# Nanobody replacements against a bacterial hydrogenase maturation protease

A proline near the N-terminus of the target, a bacterial hydrogenase maturation protease, offers its ring to several side chains of the starting nanobody. Around it lie a loop, several strands and a short helix. All structures and effects on binding described here are computed, not measured.

Target sequence: MTSNATPFTVQLRSDGYLVLPVSLAQRFFPADTLLAMPRGNELWLLPTRGPGGGGLLLKQRNPAGDRSVLVREVLHDDGPTGDLPAFWDDERGALRVALVPASSMTTQMTTHSFTDIS

Starting nanobody: QVQLQESGGGLVQPGGSLRLSCAASGSIDSISLMGWYRQAPGKQRELVAAITSGGSAFYADSVKGRFTISRDNAKNTVYLQMNSLKPEDTAVYYCTANGRGDLENYWGQGTQVTVSS

Numbering runs sequentially along each chain and follows no antibody scheme. Every replacement is in the binder, and each trial is compared with the running best, initially the starting nanobody.

## Leucine 33 to valine

Replacing leucine 33 with valine in CDR1 is predicted to be harmful. The shorter side chain still rests on target Pro7 and Phe8, but the pose shifts. Binder Leu47 and Ala50 lose hold of that proline, and new contacts with target Ala5, Glu42 and Phe87 apparently fail to compensate.

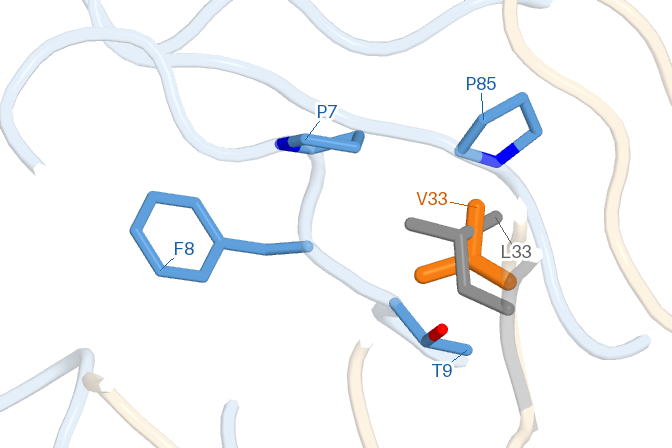
Leucine 33 to valine beside target Pro7 and Phe8, with the old side chain gray, the new one orange and target residues blue. These views use one predicted model apiece and draw its polar contacts as dashes; the text counts only contacts that most of the models share.

## Asparagine 105 to threonine

Predicted affinity decreases with asparagine 105 to threonine in CDR3. Asparagine grazes target Thr6 and Pro7, whereas threonine grazes only Thr6. The binder also moves, taking its Ala50 off the proline, which may matter more than the local change.

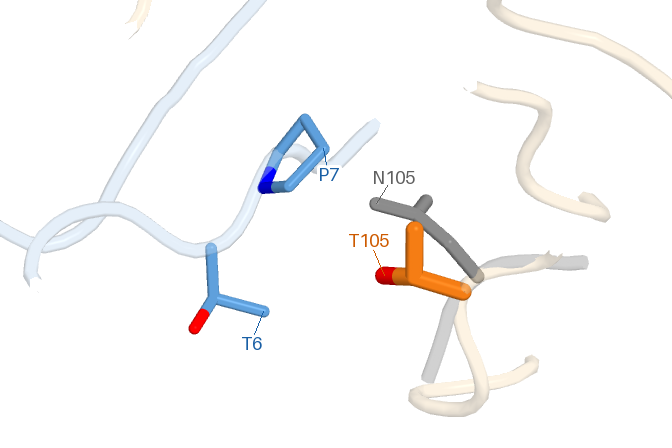
Asparagine 105 to threonine, with target Thr6 and Pro7.

## Leucine 33 to tryptophan and glycine 101 to tryptophan

Together, leucine 33 to tryptophan and glycine 101 to tryptophan are computed to be very unfavorable, and the binder cannot be placed reliably. Leu33 normally lies against target Pro7 and Phe8, while the Gly101 backbone hydrogen-bonds to target Ser23. Either spot may lack room for an indole ring.

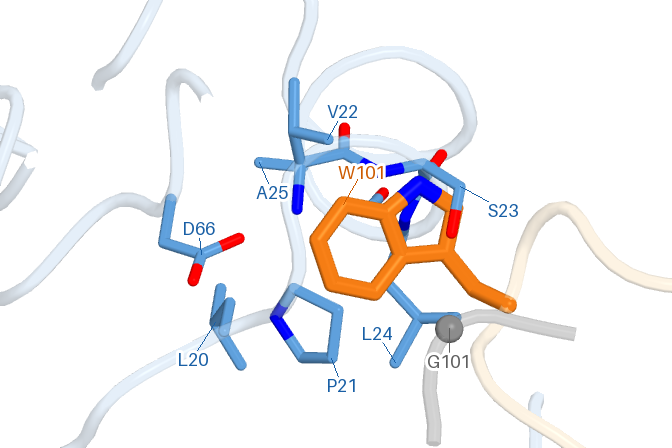
Glycine 101 to tryptophan, laid onto the earlier pose near target Pro21, Ser23 and Leu24.

## Arginine 100 to histidine and leucine 103 to phenylalanine

The modelled interface deteriorates sharply with arginine 100 to histidine and leucine 103 to phenylalanine, leaving no trustworthy pose. These CDR3 replacements remove a salt bridge to target Asp83 and put a rigid ring where leucine meets the target helix at Ser23, Leu24 and Arg27. Their effects cannot be separated.

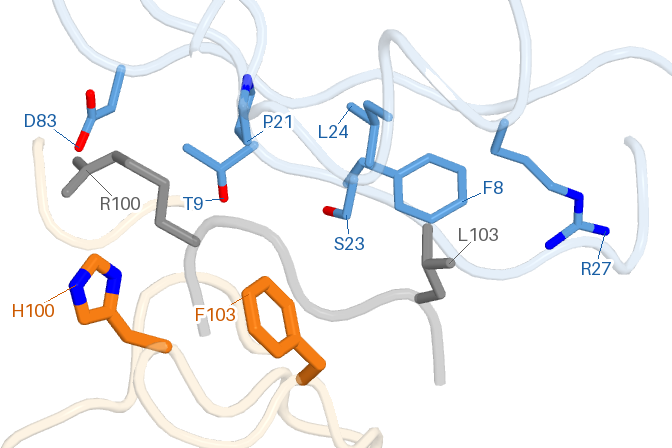
Arginine 100 to histidine and leucine 103 to phenylalanine, laid onto the earlier pose by target Asp83, Ser23, Leu24 and Arg27.

## Arginine 100 to threonine and leucine 103 to isoleucine

Arginine 100 to threonine with leucine 103 to isoleucine is predicted to be very harmful, and the binding mode becomes uncertain. Threonine is short and uncharged, while isoleucine branches closer to the backbone than leucine. Poorer reach at the first position or poorer fit against the target helix could be responsible.

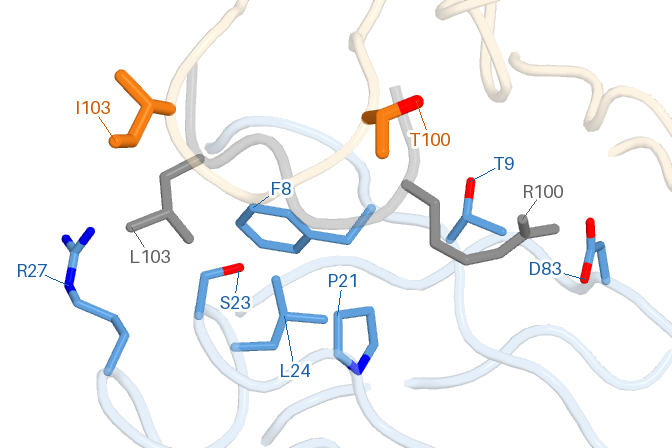
Arginine 100 to threonine and leucine 103 to isoleucine, laid onto the earlier pose by target Asp83, Ser23 and Leu24.

## Aspartate 102 to leucine

With aspartate 102 to leucine, predicted affinity decreases steeply and no dependable pose emerges. The aspartate only brushes target Phe8, Ser23 and Leu24, so its contacts do not explain the loss. It may help shape CDR3.

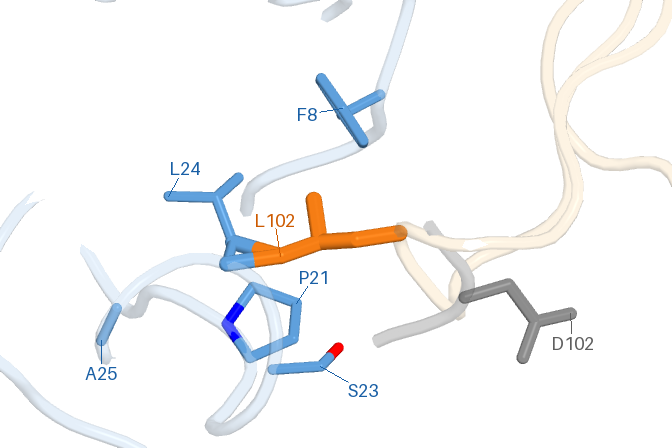
Aspartate 102 to leucine near target Phe8, Ser23 and Leu24.

## Tyrosine 59 to glutamate and leucine 103 to isoleucine

Combining tyrosine 59 to glutamate with leucine 103 to isoleucine is computed to be unfavorable. Neither residue at CDR2 position 59 touches the target steadily. In a shifted pose, Ile103 keeps target Ser23 and gains Phe8 but gives up Leu24 and Arg27. Reduced coverage of the helix is a plausible cause, though the glutamate may contribute.

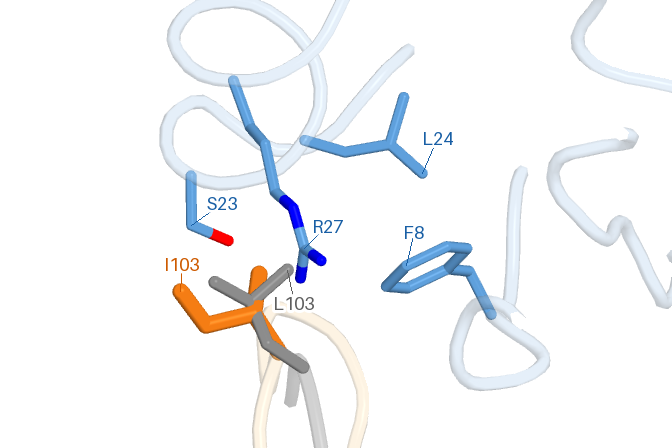
Leucine 103 to isoleucine, with target Phe8, Ser23, Leu24 and Arg27.

## Phenylalanine 58 to tyrosine and arginine 100 to tyrosine

The modelled interface improves with phenylalanine 58 to tyrosine and arginine 100 to tyrosine, and this pair becomes the running best. As the pose adjusts, Tyr58 in CDR2 retains target Pro85 and Phe87 and adds Ala98. Tyr100 trades the salt bridge with target Asp83 for packing against Thr9 and Pro21. Aromatic faces suit proline rings, and either replacement could supply the gain.

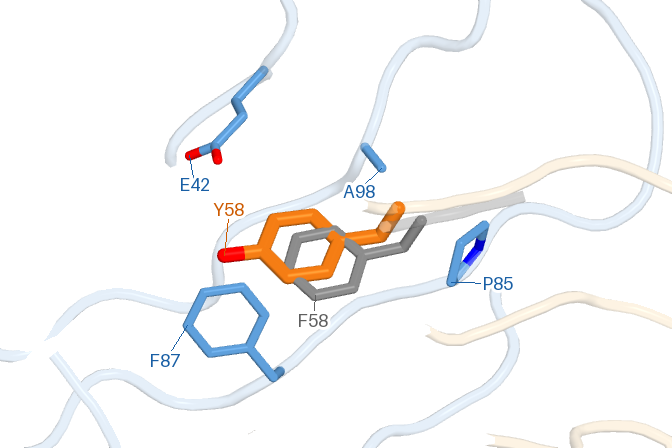
Phenylalanine 58 to tyrosine among target Pro85, Phe87 and Ala98.

## Serine 32 to aspartate

Serine 32 to aspartate in CDR1 is predicted to be very harmful, with the binder's position left in doubt. The serine hydroxyl hydrogen-bonds to target Thr9. Aspartate cannot donate such a bond and would bring negative charge near target Asp83, either of which could account for the result.

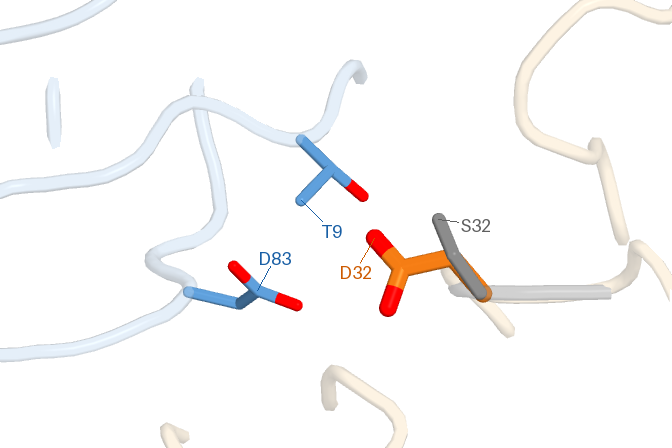
Serine 32 to aspartate, laid onto the earlier pose beside target Thr9 and Asp83.

## Leucine 103 to arginine

Predicted affinity decreases greatly when leucine 103 changes to arginine, and no convincing pose remains. In the running best, the leucine covers target Phe8, Ser23, Leu24 and Arg27. A long cation probably suits neither this partly nonpolar patch nor the positive charge at its edge.

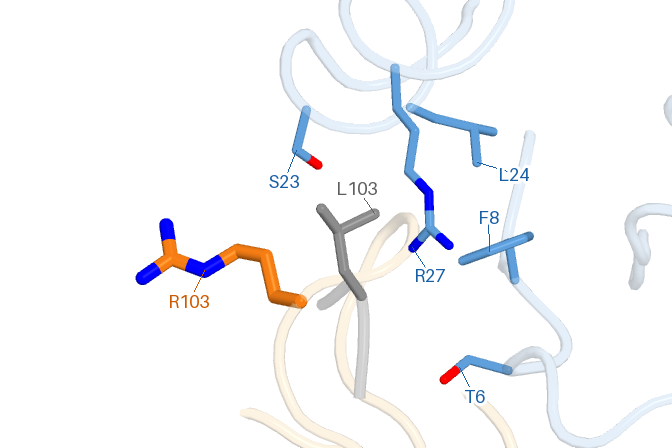
Leucine 103 to arginine, laid onto the earlier pose by target Phe8, Leu24 and Arg27.

## Leucine 33 to alanine and alanine 57 to lysine

Leucine 33 to alanine plus alanine 57 to lysine is computed to be strongly unfavorable and gives no reliable placement. A methyl group would fill little of the space Leu33 occupies against target Pro7, Phe8 and Pro85. Lysine, meanwhile, adds bulk and charge where Ala57 skims target Pro85, Ala98 and Val100. Either could be the cause.

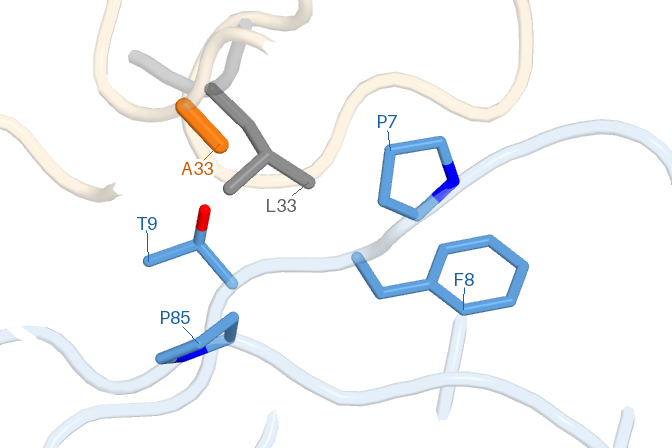
Leucine 33 to alanine, with target Pro7, Phe8 and Pro85.

## Serine 53 to alanine and tyrosine 100 to asparagine

Under serine 53 to alanine and tyrosine 100 to asparagine, the modelled interface deteriorates severely. Position 53 in CDR2 loses its faint contact with target Asp83, and Asn100 hardly reaches target Thr9 and Pro21. Binder Gly55 and Ala57 pick up target Ala102, apparently too little to offset these losses.

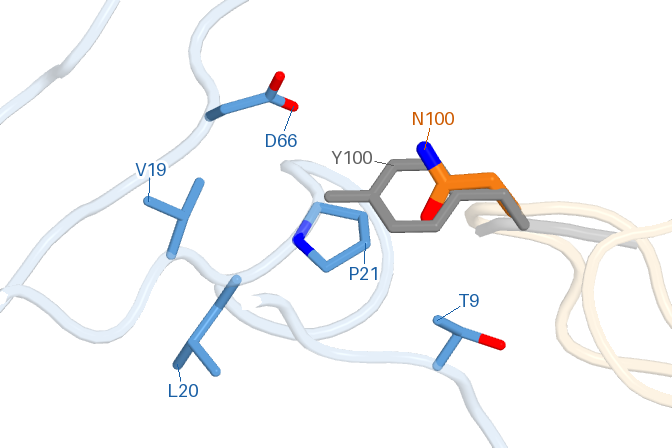
Tyrosine 100 to asparagine near target Thr9 and Pro21.

## Threonine 52 to valine

Threonine 52 to valine in CDR2 is predicted to be helpful and joins the running best. Valine keeps the packing on target Asp83, Leu84 and Pro85 and adds Thr9, although hydrogen bonds from binder positions 52 and 56 to the Asp83 backbone disappear. The two side chains are similar in shape, which suggests that this spot prefers a methyl to a hydroxyl.

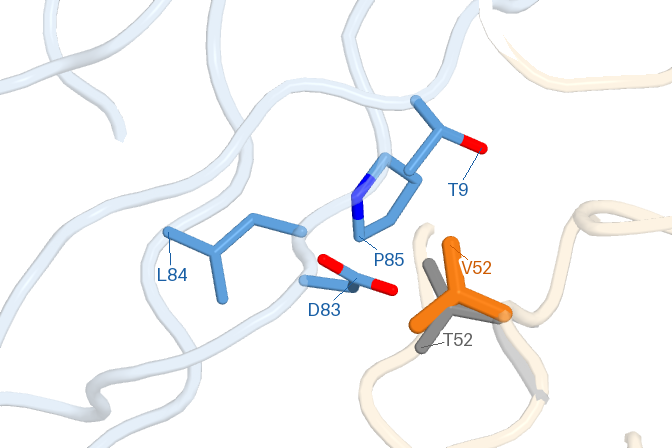
Threonine 52 to valine against target Thr9, Asp83, Leu84 and Pro85.

## Tyrosine 58 to arginine

For tyrosine 58 to arginine, predicted affinity decreases sharply. Arginine forms a salt bridge with target Glu42 and keeps Phe87 and Ala98, but it leaves Pro85 and approaches the like charge of Arg96. The pose shifts, and binder Leu47 loses target Pro7 and Phe87. Lost packing and repulsion seem to outweigh the ion pair.

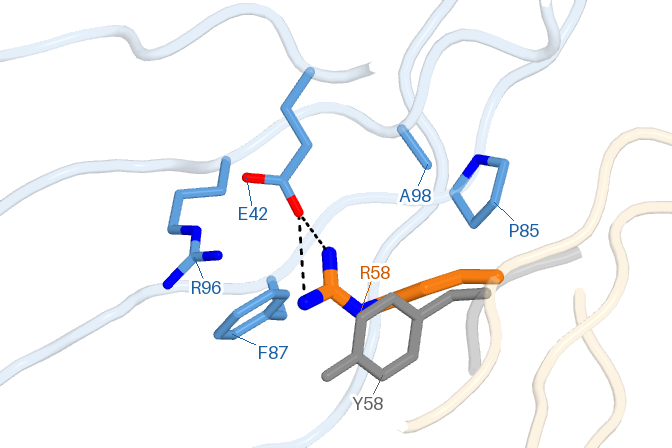
Tyrosine 58 to arginine, with target Glu42, Pro85, Phe87 and Arg96.

## Tyrosine 100 to histidine

Changing tyrosine 100 to histidine is computed to be unfavorable. The smaller ring stays on target Pro21 but no longer packs against Thr9, suggesting that it is too short to span both.

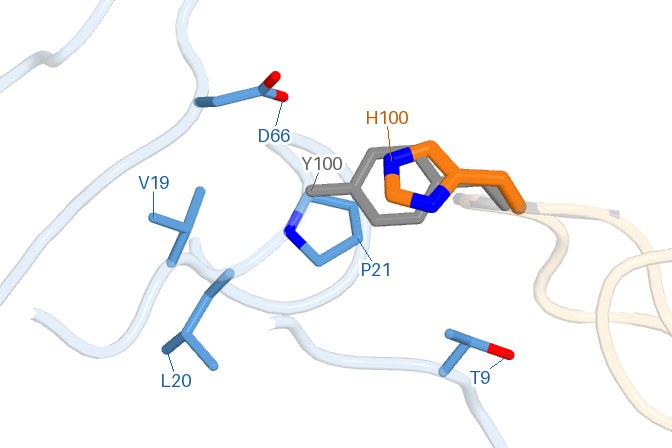
Tyrosine 100 to histidine beside target Thr9 and Pro21.

## Tyrosine 100 to asparagine

On its own, tyrosine 100 to asparagine is predicted to be harmful. The small polar amide makes only glancing contact with target Thr9 and Pro21, where tyrosine lays a broad ring. The loss is milder than in the earlier pairing with serine 53 to alanine, although the running best has changed since then.

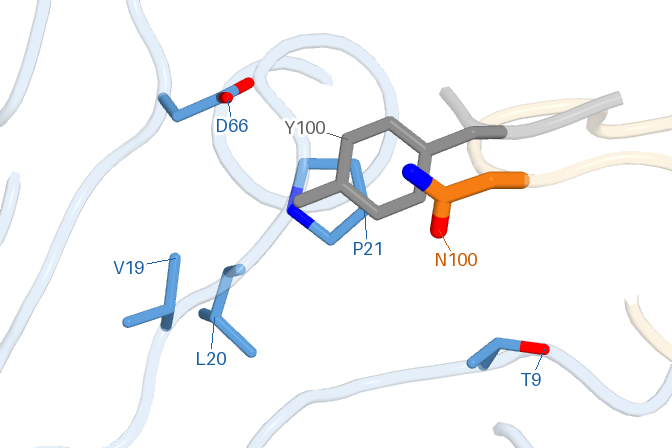
Tyrosine 100 to asparagine, with target Thr9, Val19 and Pro21.

## Leucine 33 to valine and serine 56 to alanine

With leucine 33 to valine and serine 56 to alanine, the modelled interface improves, and both are kept. Val33 holds target Pro7 and Phe8 but releases Pro85, while Ala56 in CDR2 rests on target Leu84 as serine did. In the shifted pose, binder Thr96, Leu103 and Asn105 gain target Pro7, Arg27 and Thr6 respectively, while binder Ala50 leaves Pro7 and Leu103 leaves Phe8.

Alanine may suit a position whose hydroxyl has already lost its hydrogen bond. Valine alone was unfavorable in the starting nanobody, so it may depend on its new surroundings or simply be carried by the alanine.

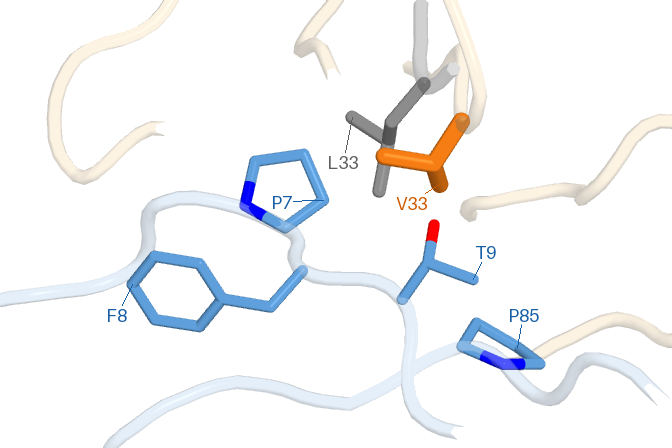
Leucine 33 to valine near target Pro7, Phe8 and Pro85.

## The resulting design

The best design overall carries Val33, Val52, Ala56, Tyr58 and Tyr100 in place of the starting residues. Its predicted affinity is far higher than at the start, and its interface is modelled with confidence.

Final nanobody: QVQLQESGGGLVQPGGSLRLSCAASGSIDSISVMGWYRQAPGKQRELVAAIVSGGAAYYADSVKGRFTISRDNAKNTVYLQMNSLKPEDTAVYYCTANGYGDLENYWGQGTQVTVSS

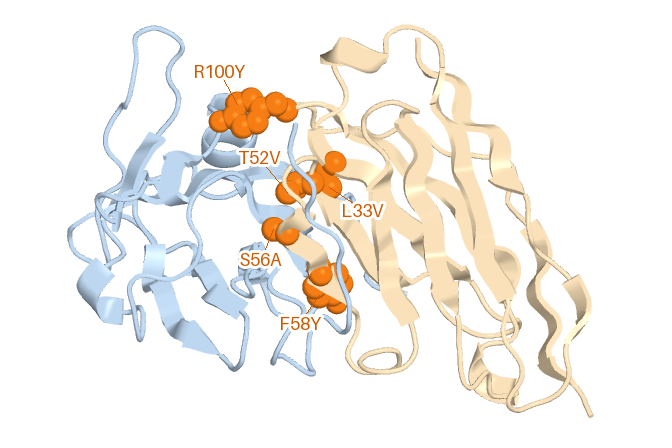
The final complex, with the target pale blue, the binder pale orange and the changed side chains as orange spheres.

## What this target wants from a binder

The predictions favor close packing around the target's prolines. Binder position 33 suits a medium aliphatic side chain against target Pro7 and Phe8, supported by binder Tyr37 and Thr96 on the proline. The target strand at Leu84, Pro85 and Phe87 favors small nonpolar residues at binder positions 52 and 56 and an aromatic ring at 58. Tyrosine does best of those tried at binder position 100, spanning target Thr9 and Pro21, and leucine does best at 103, against the helix.

The favored design also keeps hydrogen bonds from binder Ser32 to target Thr9, from binder Tyr37 and Asn98 to the target's N-terminal backbone, from binder Asn105 to target Thr6, and from the binder's Gly101 backbone to target Ser23.

The predictions argue against new charges at binder positions 32, 58 and 103, smaller residues in place of Tyr100, and leucine in place of Asp102. Tryptophan at 33 or 101 and alanine at 33 are suspect, though tested only in pairs. On this surface, they favor well-fitted nonpolar contact over either salt bridge seen.